# Shaping a nanobody against a YlxP-like protein

The target, a YlxP-like protein from Halanaerobium: MIIASCKLKLYLPGLSSLKDKRHIIKSLLQKSKNKFNVAAAELESQDYLQTAVIGVVTVGNDYRYLQSIMDKYLDFIDTFHEFSVDDYEVNISR

The starting nanobody: EVQLLESGGGEVQPGGSLRLSCAASGFTFSLNIMSWYRQAPGKQREWVSTISRSGSTDYAESVKGRFTISRDNAKNTLYLQMSSLRAEDTAVYYCARRTSSKNISSEENVSVWGQGTLVTVKP

Predicted structure:
Amino acid sequence: MIIASCKLKLYLPGLSSLKDKRHIIKSLLQKSKNKFNVAAAELESQDYLQTAVIGVVTVGNDYRYLQSIMDKYLDFIDTFHEFSVDDYEVNISR
Amino acid sequence: EVQLLESGGGEVQPGGSLRLSCAASGFTFSLNIMSWYRQAPGKQREWVSTISRSGSTDYAESVKGRFTISRDNAKNTLYLQMSSLRAEDTAVYYCARRTSSKNISSEENVSVWGQGTLVTVKP
Repeated sequence: MIIASCKLKLYLPGLSSLKDKRHIIKSLLQKSKNKFNVAAAELESQDYLQTAVIGVVTVGNDYRYLQSIMDKYLDFIDTFHEFSVDDYEVNISR
Repeated sequence: EVQLLESGGGEVQPGGSLRLSCAASGFTFSLNIMSWYRQAPGKQREWVSTISRSGSTDYAESVKGRFTISRDNAKNTLYLQMSSLRAEDTAVYYCARRTSSKNISSEENVSVWGQGTLVTVKP
């Protein structure tokens, strides 16, 4: 059993309310789960207007396949205009 | 801890060559976009080259055809092969880990910087 995870630290400029931020984050989480076989959640910074921390995780039996899924997920993240990625960390291990 | 450690800088004559190395640790190197930047004395730091997770490369116009970026994912090492060096290439060269393929000529998406290695091209 191999677990792949990605932790994303996001910057969301120009927001005027936490309601608007939560809408963007909810949409990201839903699209992540719709396009990829992942569990996804907001992990930290729920009270900060311009910062969000997102986690996704998936399971498989092939390291190279999971590496390709994480690569495609990072490409997908780059398609969003509502935020920039301040940092990310990918781990693939048993 | 995430670390980037550059080496290979030094003095070289015009028209000479140097190979820079950047040893990476503390992260999954193969899943990160890596870049070289440089800063000449009294100037802003400028983008030199980027290599994608898949190995696709891009270069600043000023170095295209003379510099080659490469990576060895098995050794967690980024390289910059510099040839046909000119006085204008004199700078501190920085290894950088990027968070995105967006705006590759900007520093906006750099998450980690190395300490830099000095390259001096002398007359």

The site had two sides. A target helix presented Q67, D71, L74, D75 and D78, while a neighboring strand, running from V85 to I92, mixed acidic side chains with hydrophobic ones such as Y88 and V90. The nanobody's CDR1 and CDR3 each reached both sides, and R53 in its CDR2 paired with acids on the helix.

Residues are numbered sequentially along each chain, without an antibody numbering scheme, and every replacement was made in the nanobody. All structures, gains and losses here were computed, and none was confirmed by experiment.

## CDR3 and the surroundings of target Y88

The first mutant was T99Y. In CDR3, T99 had hydrogen-bonded to the backbone of target V85 and rested against V85, D87 and Y88. The result was a large predicted loss. No reliable binding pose emerged, so new contacts could not be read, but a tyrosine ring was probably too bulky for a position so close to the strand.

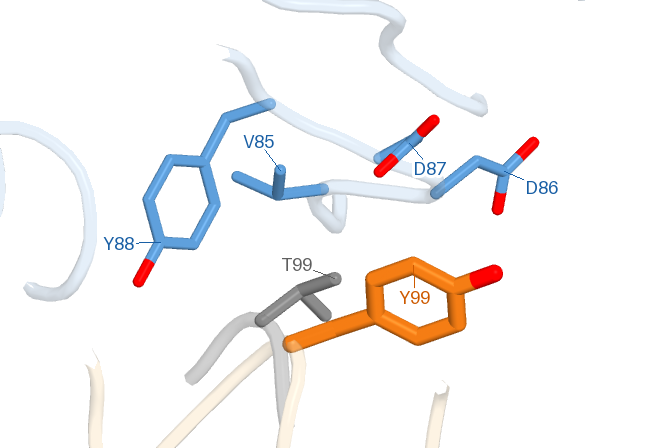
T99Y beside target V85, D86, D87 and Y88, with the old side chain in gray, the new one in orange and target residues in blue. These views use one predicted model apiece and draw its polar contacts as dashes; the text counts only contacts that most of the models share.

I33E put an acid in place of a CDR1 isoleucine that only grazed target Y88. It brought a predicted loss. The glutamate remained just as peripheral, but contacts elsewhere disappeared, including the salt bridge from R97 to target D87 and the hydrogen bond from T99 to target V85. The isoleucine may have helped position the neighboring loops, or the acidic site may have disfavored another negative charge.

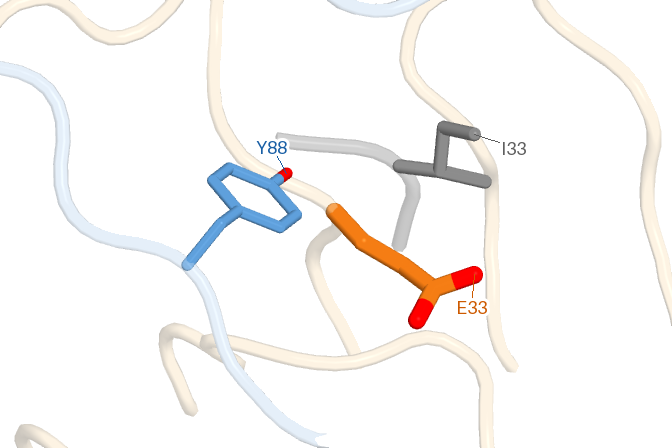
I33E near target Y88.

S101Y replaced a CDR3 serine that hydrogen-bonded to target D78 through both backbone and side chain. A predicted gain followed, and this mutant became the current lead. Y101 kept only the backbone bond, so the contacts did not explain the improvement.

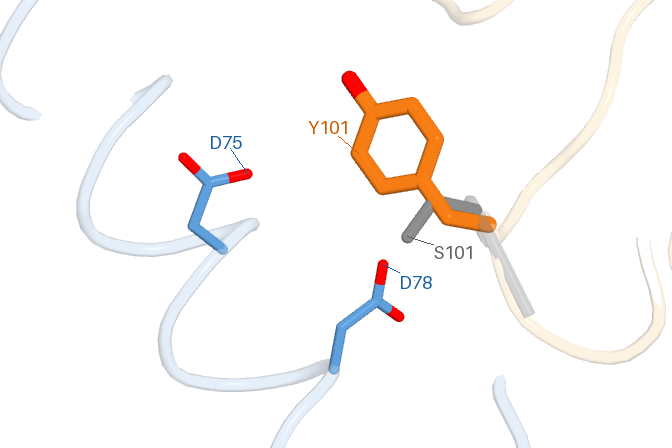
S101Y with target D75 and D78.

R98G/Y101F changed an arginine that brushed target Y88, along with the tyrosine whose backbone bonded to target D78. The pair caused a large predicted loss and could not be placed confidently on the target. Glycine might have loosened the loop, or the tyrosine hydroxyl might have mattered, but this mutant could not separate the two.

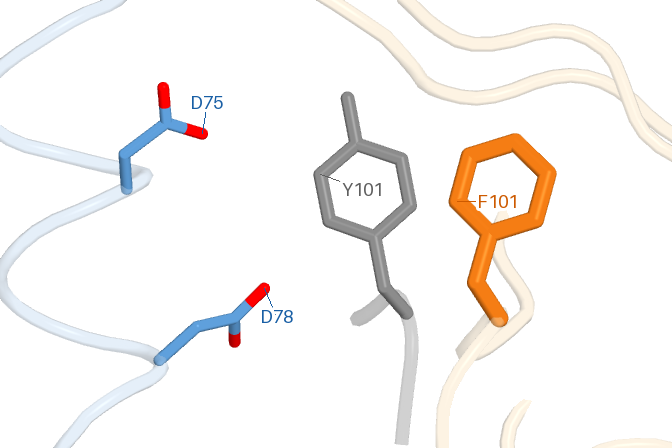
Y101F laid onto the earlier design's pose, with target D75 and D78.

## CDR1 between helix and strand

T28I removed a hydroxyl that hydrogen-bonded to the backbone of target V90. This gave a predicted gain and was carried forward alongside Y101. I28 lay against target V90, N91 and I92, although R53 stopped packing against target D71 and Y101 lost its backbone bond to target D78. Covering the hydrophobic end of the strand was apparently worth more than the contacts surrendered.

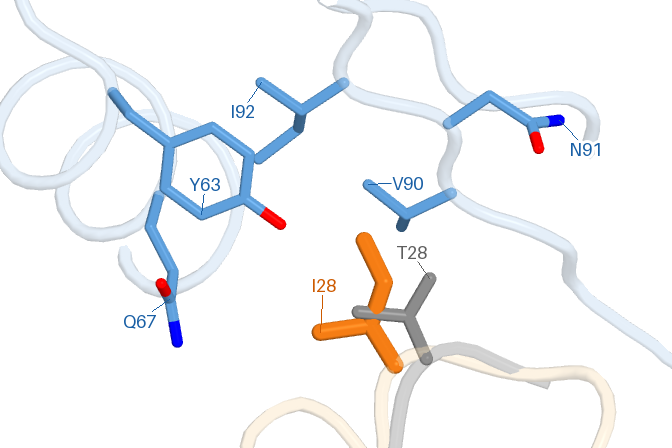
T28I among target Y63, Q67, V90, N91 and I92.

In N32Y/Y101S, one replacement changed an asparagine resting on target Y88, and the other restored serine where tyrosine now scarcely reached target D78. The combination became the current lead with a predicted gain. Y32 packed against target Y88 and hydrogen-bonded to its backbone, while S101 bonded to target D78. Either change could have helped, and neither could be credited alone.

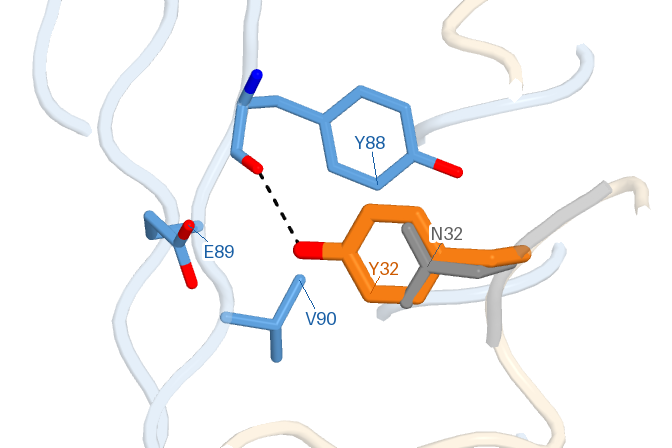
N32Y beside target Y88, E89 and V90.

L31H altered a leucine that sat against target Q67, D71 and V90, with its backbone bonded to target Y88. The predicted loss was large. Histidine kept these contacts except the one with D71, but I28 came away from target V90 and I92, and R97 lost a salt bridge to target E89. New CDR3 hydrogen bonds did not compensate. A rigid, polar ring probably fitted between helix and strand less well than leucine.

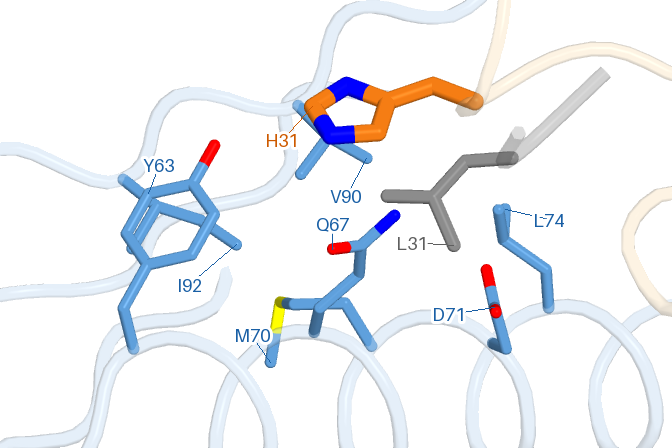
L31H with target residues including Q67, D71, L74 and V90.

## Contacts across the three loops

T99V exchanged threonine's hydroxyl for a methyl group. In the current lead, T99 lay along target V85 through Y88 and still bonded to the V85 backbone. The exchange produced a predicted loss. Valine retained most of the packing but could not make the hydrogen bond. Because the two side chains are nearly the same shape, the comparison suggested that the hydroxyl itself was useful.

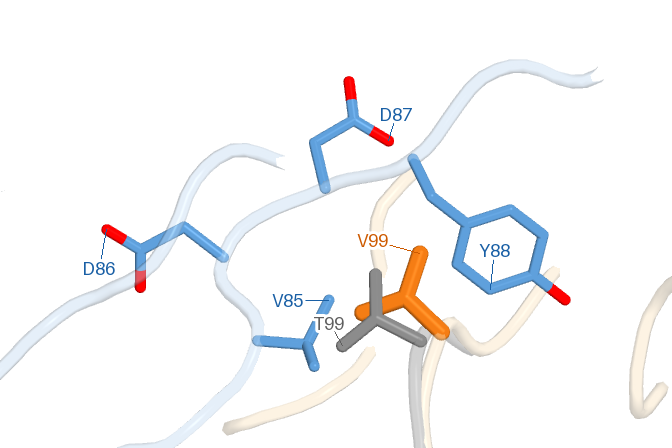
T99V against target V85, D86, D87 and Y88.

L31F/R53T changed both the leucine between helix and strand and the CDR2 arginine, which formed salt bridges with target D71 and D75 and leaned on L74. A large predicted loss resulted, with no dependable pose. Threonine lacked the reach and charge to replace those salt bridges, though the larger residue at 31 could also have contributed.

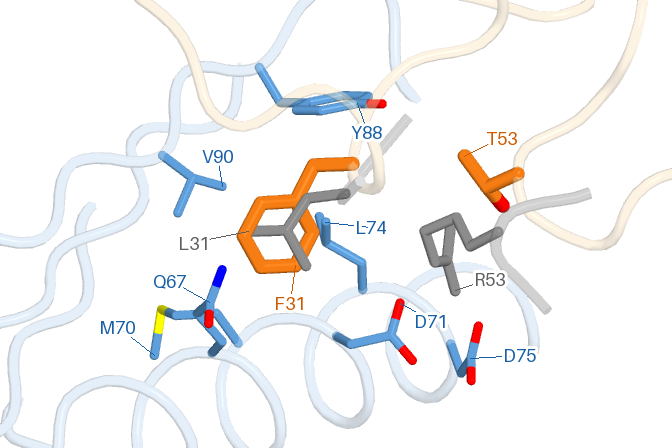
L31F/R53T with target residues including Q67, D71, L74, D75 and V90.

R97Y/T99F introduced two rings into CDR3, where R97 had paired with target D87 and E89 and T99 had bonded to target V85. Together they gave a large predicted loss. Y97 found no stable contact, and F99 touched target D86, D87 and Y88 without the hydrogen bond. K102 also shifted from target D78 toward F83. Removing two polar anchors from the strand was the likely cause, in unknown proportions.

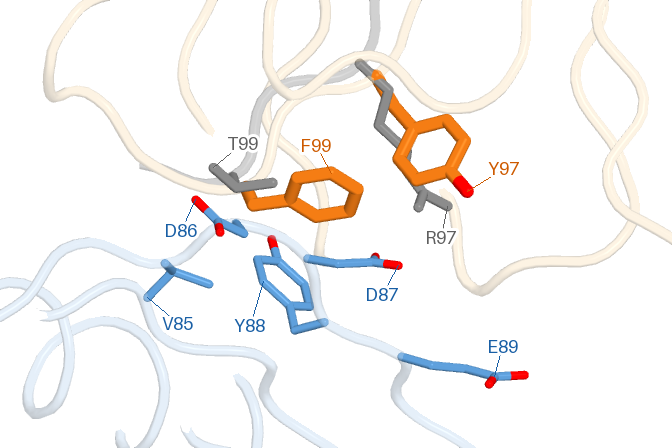
R97Y/T99F along target V85 through E89.

L31F was then made alone, replacing the leucine that contacted target Q67, D71 and V90. It registered a predicted loss. Phenylalanine additionally reached target M70, L74 and I92, yet I28 lost its packing on the strand and S30 lost its hydrogen bond to target Q67. The ring seemed to win contacts at its neighbors' expense. Since L31F/R53T had fared worse still, removing R53 had probably carried a cost of its own.

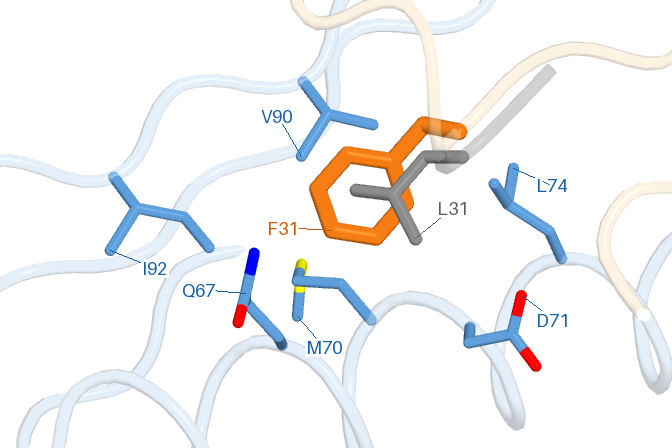
L31F among target Q67, M70, D71, L74, V90 and I92.

L31W/R97F put tryptophan in that leucine's place between helix and strand, and phenylalanine in place of the arginine paired with target D87 and E89. This mutant suffered a large predicted loss, and its placement was uncertain. Crowding at 31 and the missing charge at 97 were both plausible reasons.

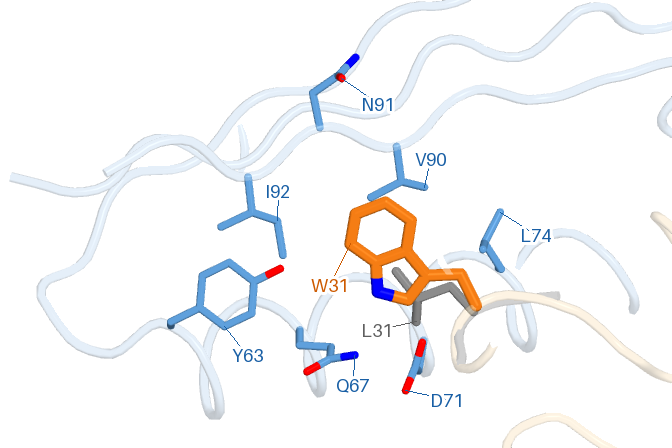
L31W with target residues including Y63, Q67, D71, V90 and I92.

## Along the target strand

T99W placed the largest side chain where threonine had bonded to target V85 and lain along the strand. The outcome was a large predicted loss. Tryptophan made a different backbone bond, to target D86, but R97 lost both salt bridges and S100 lost its bond to target D78. Accommodating the ring probably displaced other parts of CDR3.

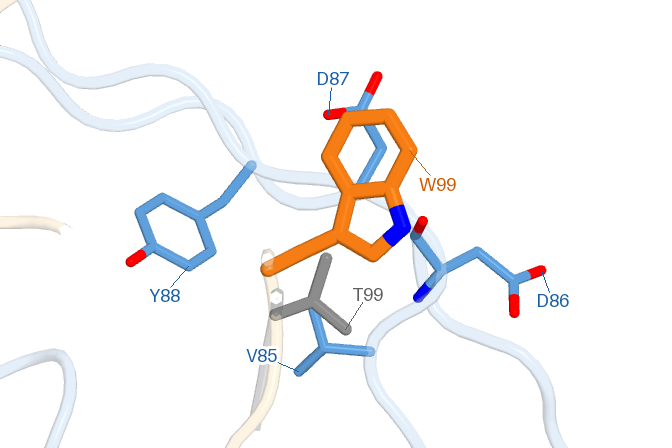
T99W beside target V85, D86, D87 and Y88.

R98G, now on its own, removed a side chain with only a glancing contact to target Y88. The prediction was essentially unchanged, and the current lead was retained. S101 and S111 gained hydrogen bonds to target D78 and D87, respectively, while T99 lost contact with target Y88 and K102 lost its bond to the D78 backbone. The earlier R98G/Y101F loss therefore pointed toward Y101F or the combination, although that mutant had a different parent.

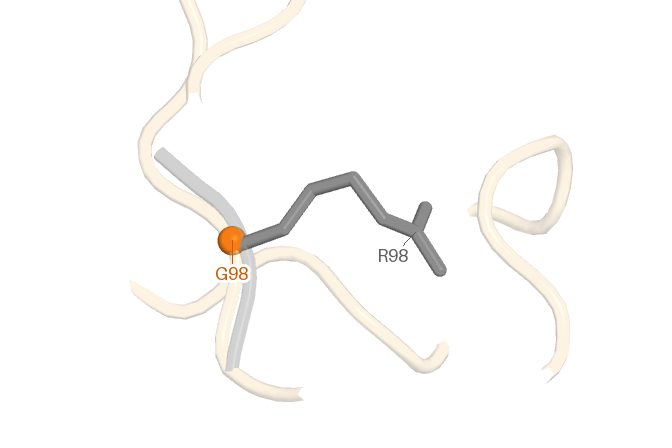
R98G, with no target residue close enough to be drawn.

R98M put methionine at the same position on the fringe of target Y88. Here there was a predicted loss. Methionine hardly touched the target, and T99 again came away from target Y88. Glycine had shed that contact without a net penalty, so the contacts left this result unexplained.

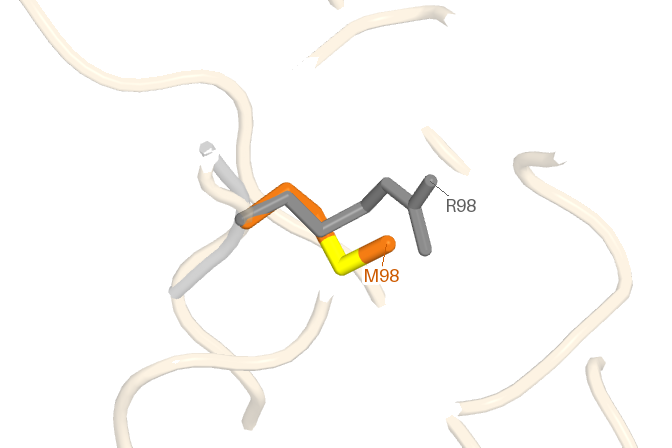
R98M, with no target residue near enough to show.

Y32Q replaced the CDR1 tyrosine that lay against target Y88 and bonded to its backbone. A large predicted loss followed. Glutamine still touched Y88 and hydrogen-bonded to it, which suggested that a flexible polar side chain could not substitute for a broad aromatic surface.

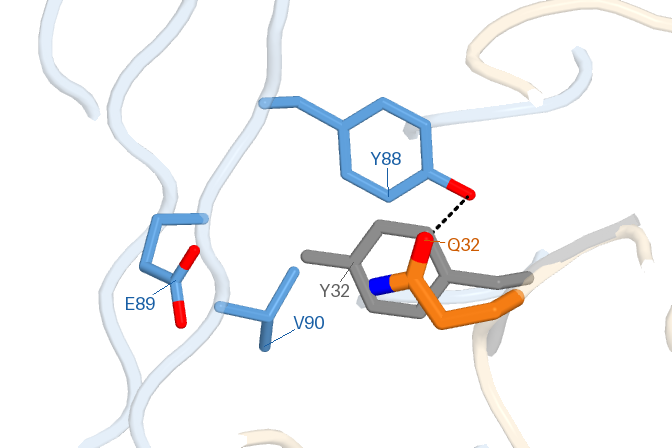
Y32Q beside target Y88, E89 and V90.

Y32F kept the ring that met target Y88 and removed only the hydroxyl bonded to its backbone. Neither a gain nor a loss was evident in the prediction, and Y32 stayed. Phenylalanine preserved the packing without the hydrogen bond, and the salt bridge from R97 to target E89 also lapsed. Taken with Y32Q, this implied that the ring mattered more than its hydroxyl.

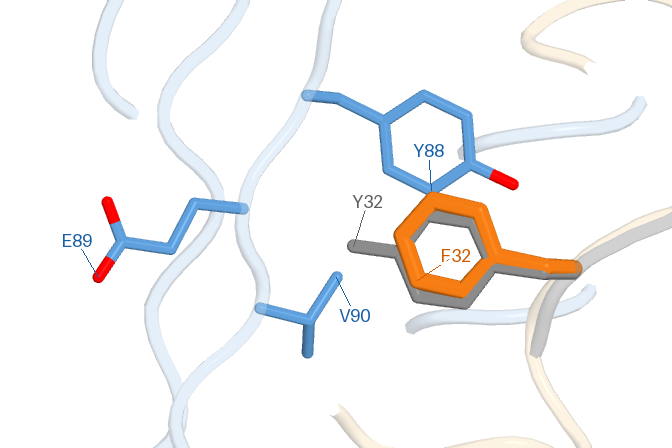
Y32F beside target Y88, E89 and V90.

S111G removed a small CDR3 side chain that rested on target D87. The predicted effect was about neutral, and the replacement was not kept. Glycine only skimmed target D86. T99 lost some packing and K102 a hydrogen bond, while the S101 backbone gained a bond to target D78. The serine's contact appeared dispensable.

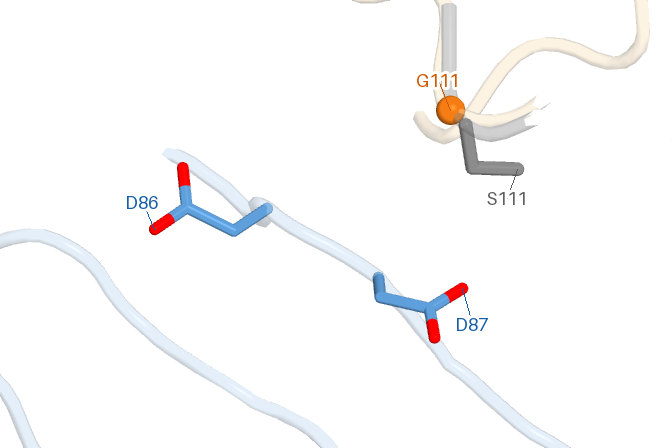
S111G near target D86 and D87.

T99I exchanged the threonine bonded to target V85 for a somewhat larger, nonpolar branched residue. It led to a large predicted loss. Isoleucine touched target D86, D87 and Y88 but no longer V85, R97 lost both salt bridges, and L31 drew away from target Q67. Extra bulk probably compounded the missing hydroxyl, consistent with the milder loss for valine and the large losses for aromatic residues.

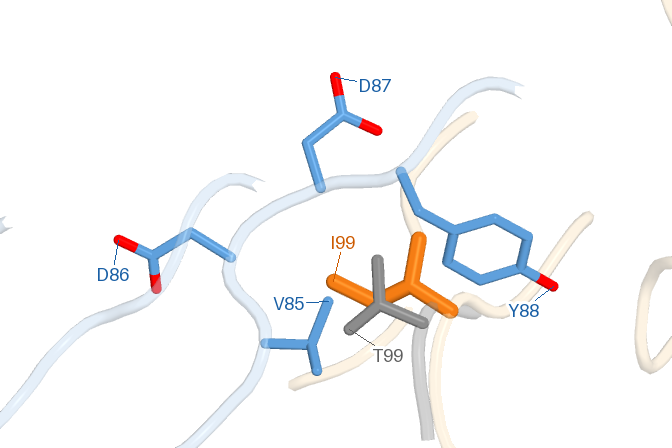
T99I against target V85, D86, D87 and Y88.

## What the target asked of a binder

The best design overall was T28I/N32Y, with position 101 returned to its original serine. It showed a large predicted gain over the starting nanobody, and its interface was modelled with confidence.

Its sequence: EVQLLESGGGEVQPGGSLRLSCAASGFIFSLYIMSWYRQAPGKQREWVSTISRSGSTDYAESVKGRFTISRDNAKNTLYLQMSSLRAEDTAVYYCARRTSSKNISSEENVSVWGQGTLVTVKP

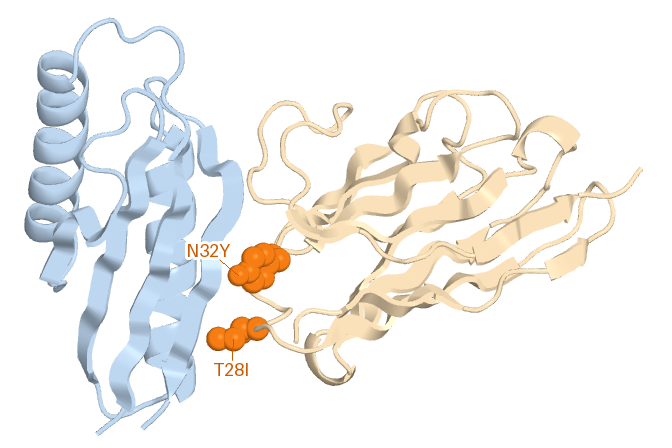
The whole final complex, with the target in pale blue, the nanobody in pale orange and side chains that differ from the start as orange spheres.

In CDR1, the predictions favored well-fitted hydrophobic surface: isoleucine at 28 against target V90 and I92, leucine at 31 between helix and strand, and tyrosine or phenylalanine at 32 against target Y88.

Elsewhere they favored polar partners for the target's acids and exposed backbone. Threonine at 99, small and able to bond to target V85, outperformed every replacement tried. Arginine at 53 paired with target D71 and D75, and arginine at 97 with D87 and E89, although each was replaced only in double mutants. Hydrogen bonds from S30 to target Q67, and from S100, S101 and K102 around target D78, completed the interface.

The predictions tolerated glycine at 98 or 111 as single replacements. They disfavored rings at 31, glutamine at 32, glutamate at 33, methionine at 98, and added bulk or a missing hydroxyl at 99. Larger side chains tended to fare poorly when their new contacts came at the cost of the neighboring CDR1 packing or CDR3 salt bridges.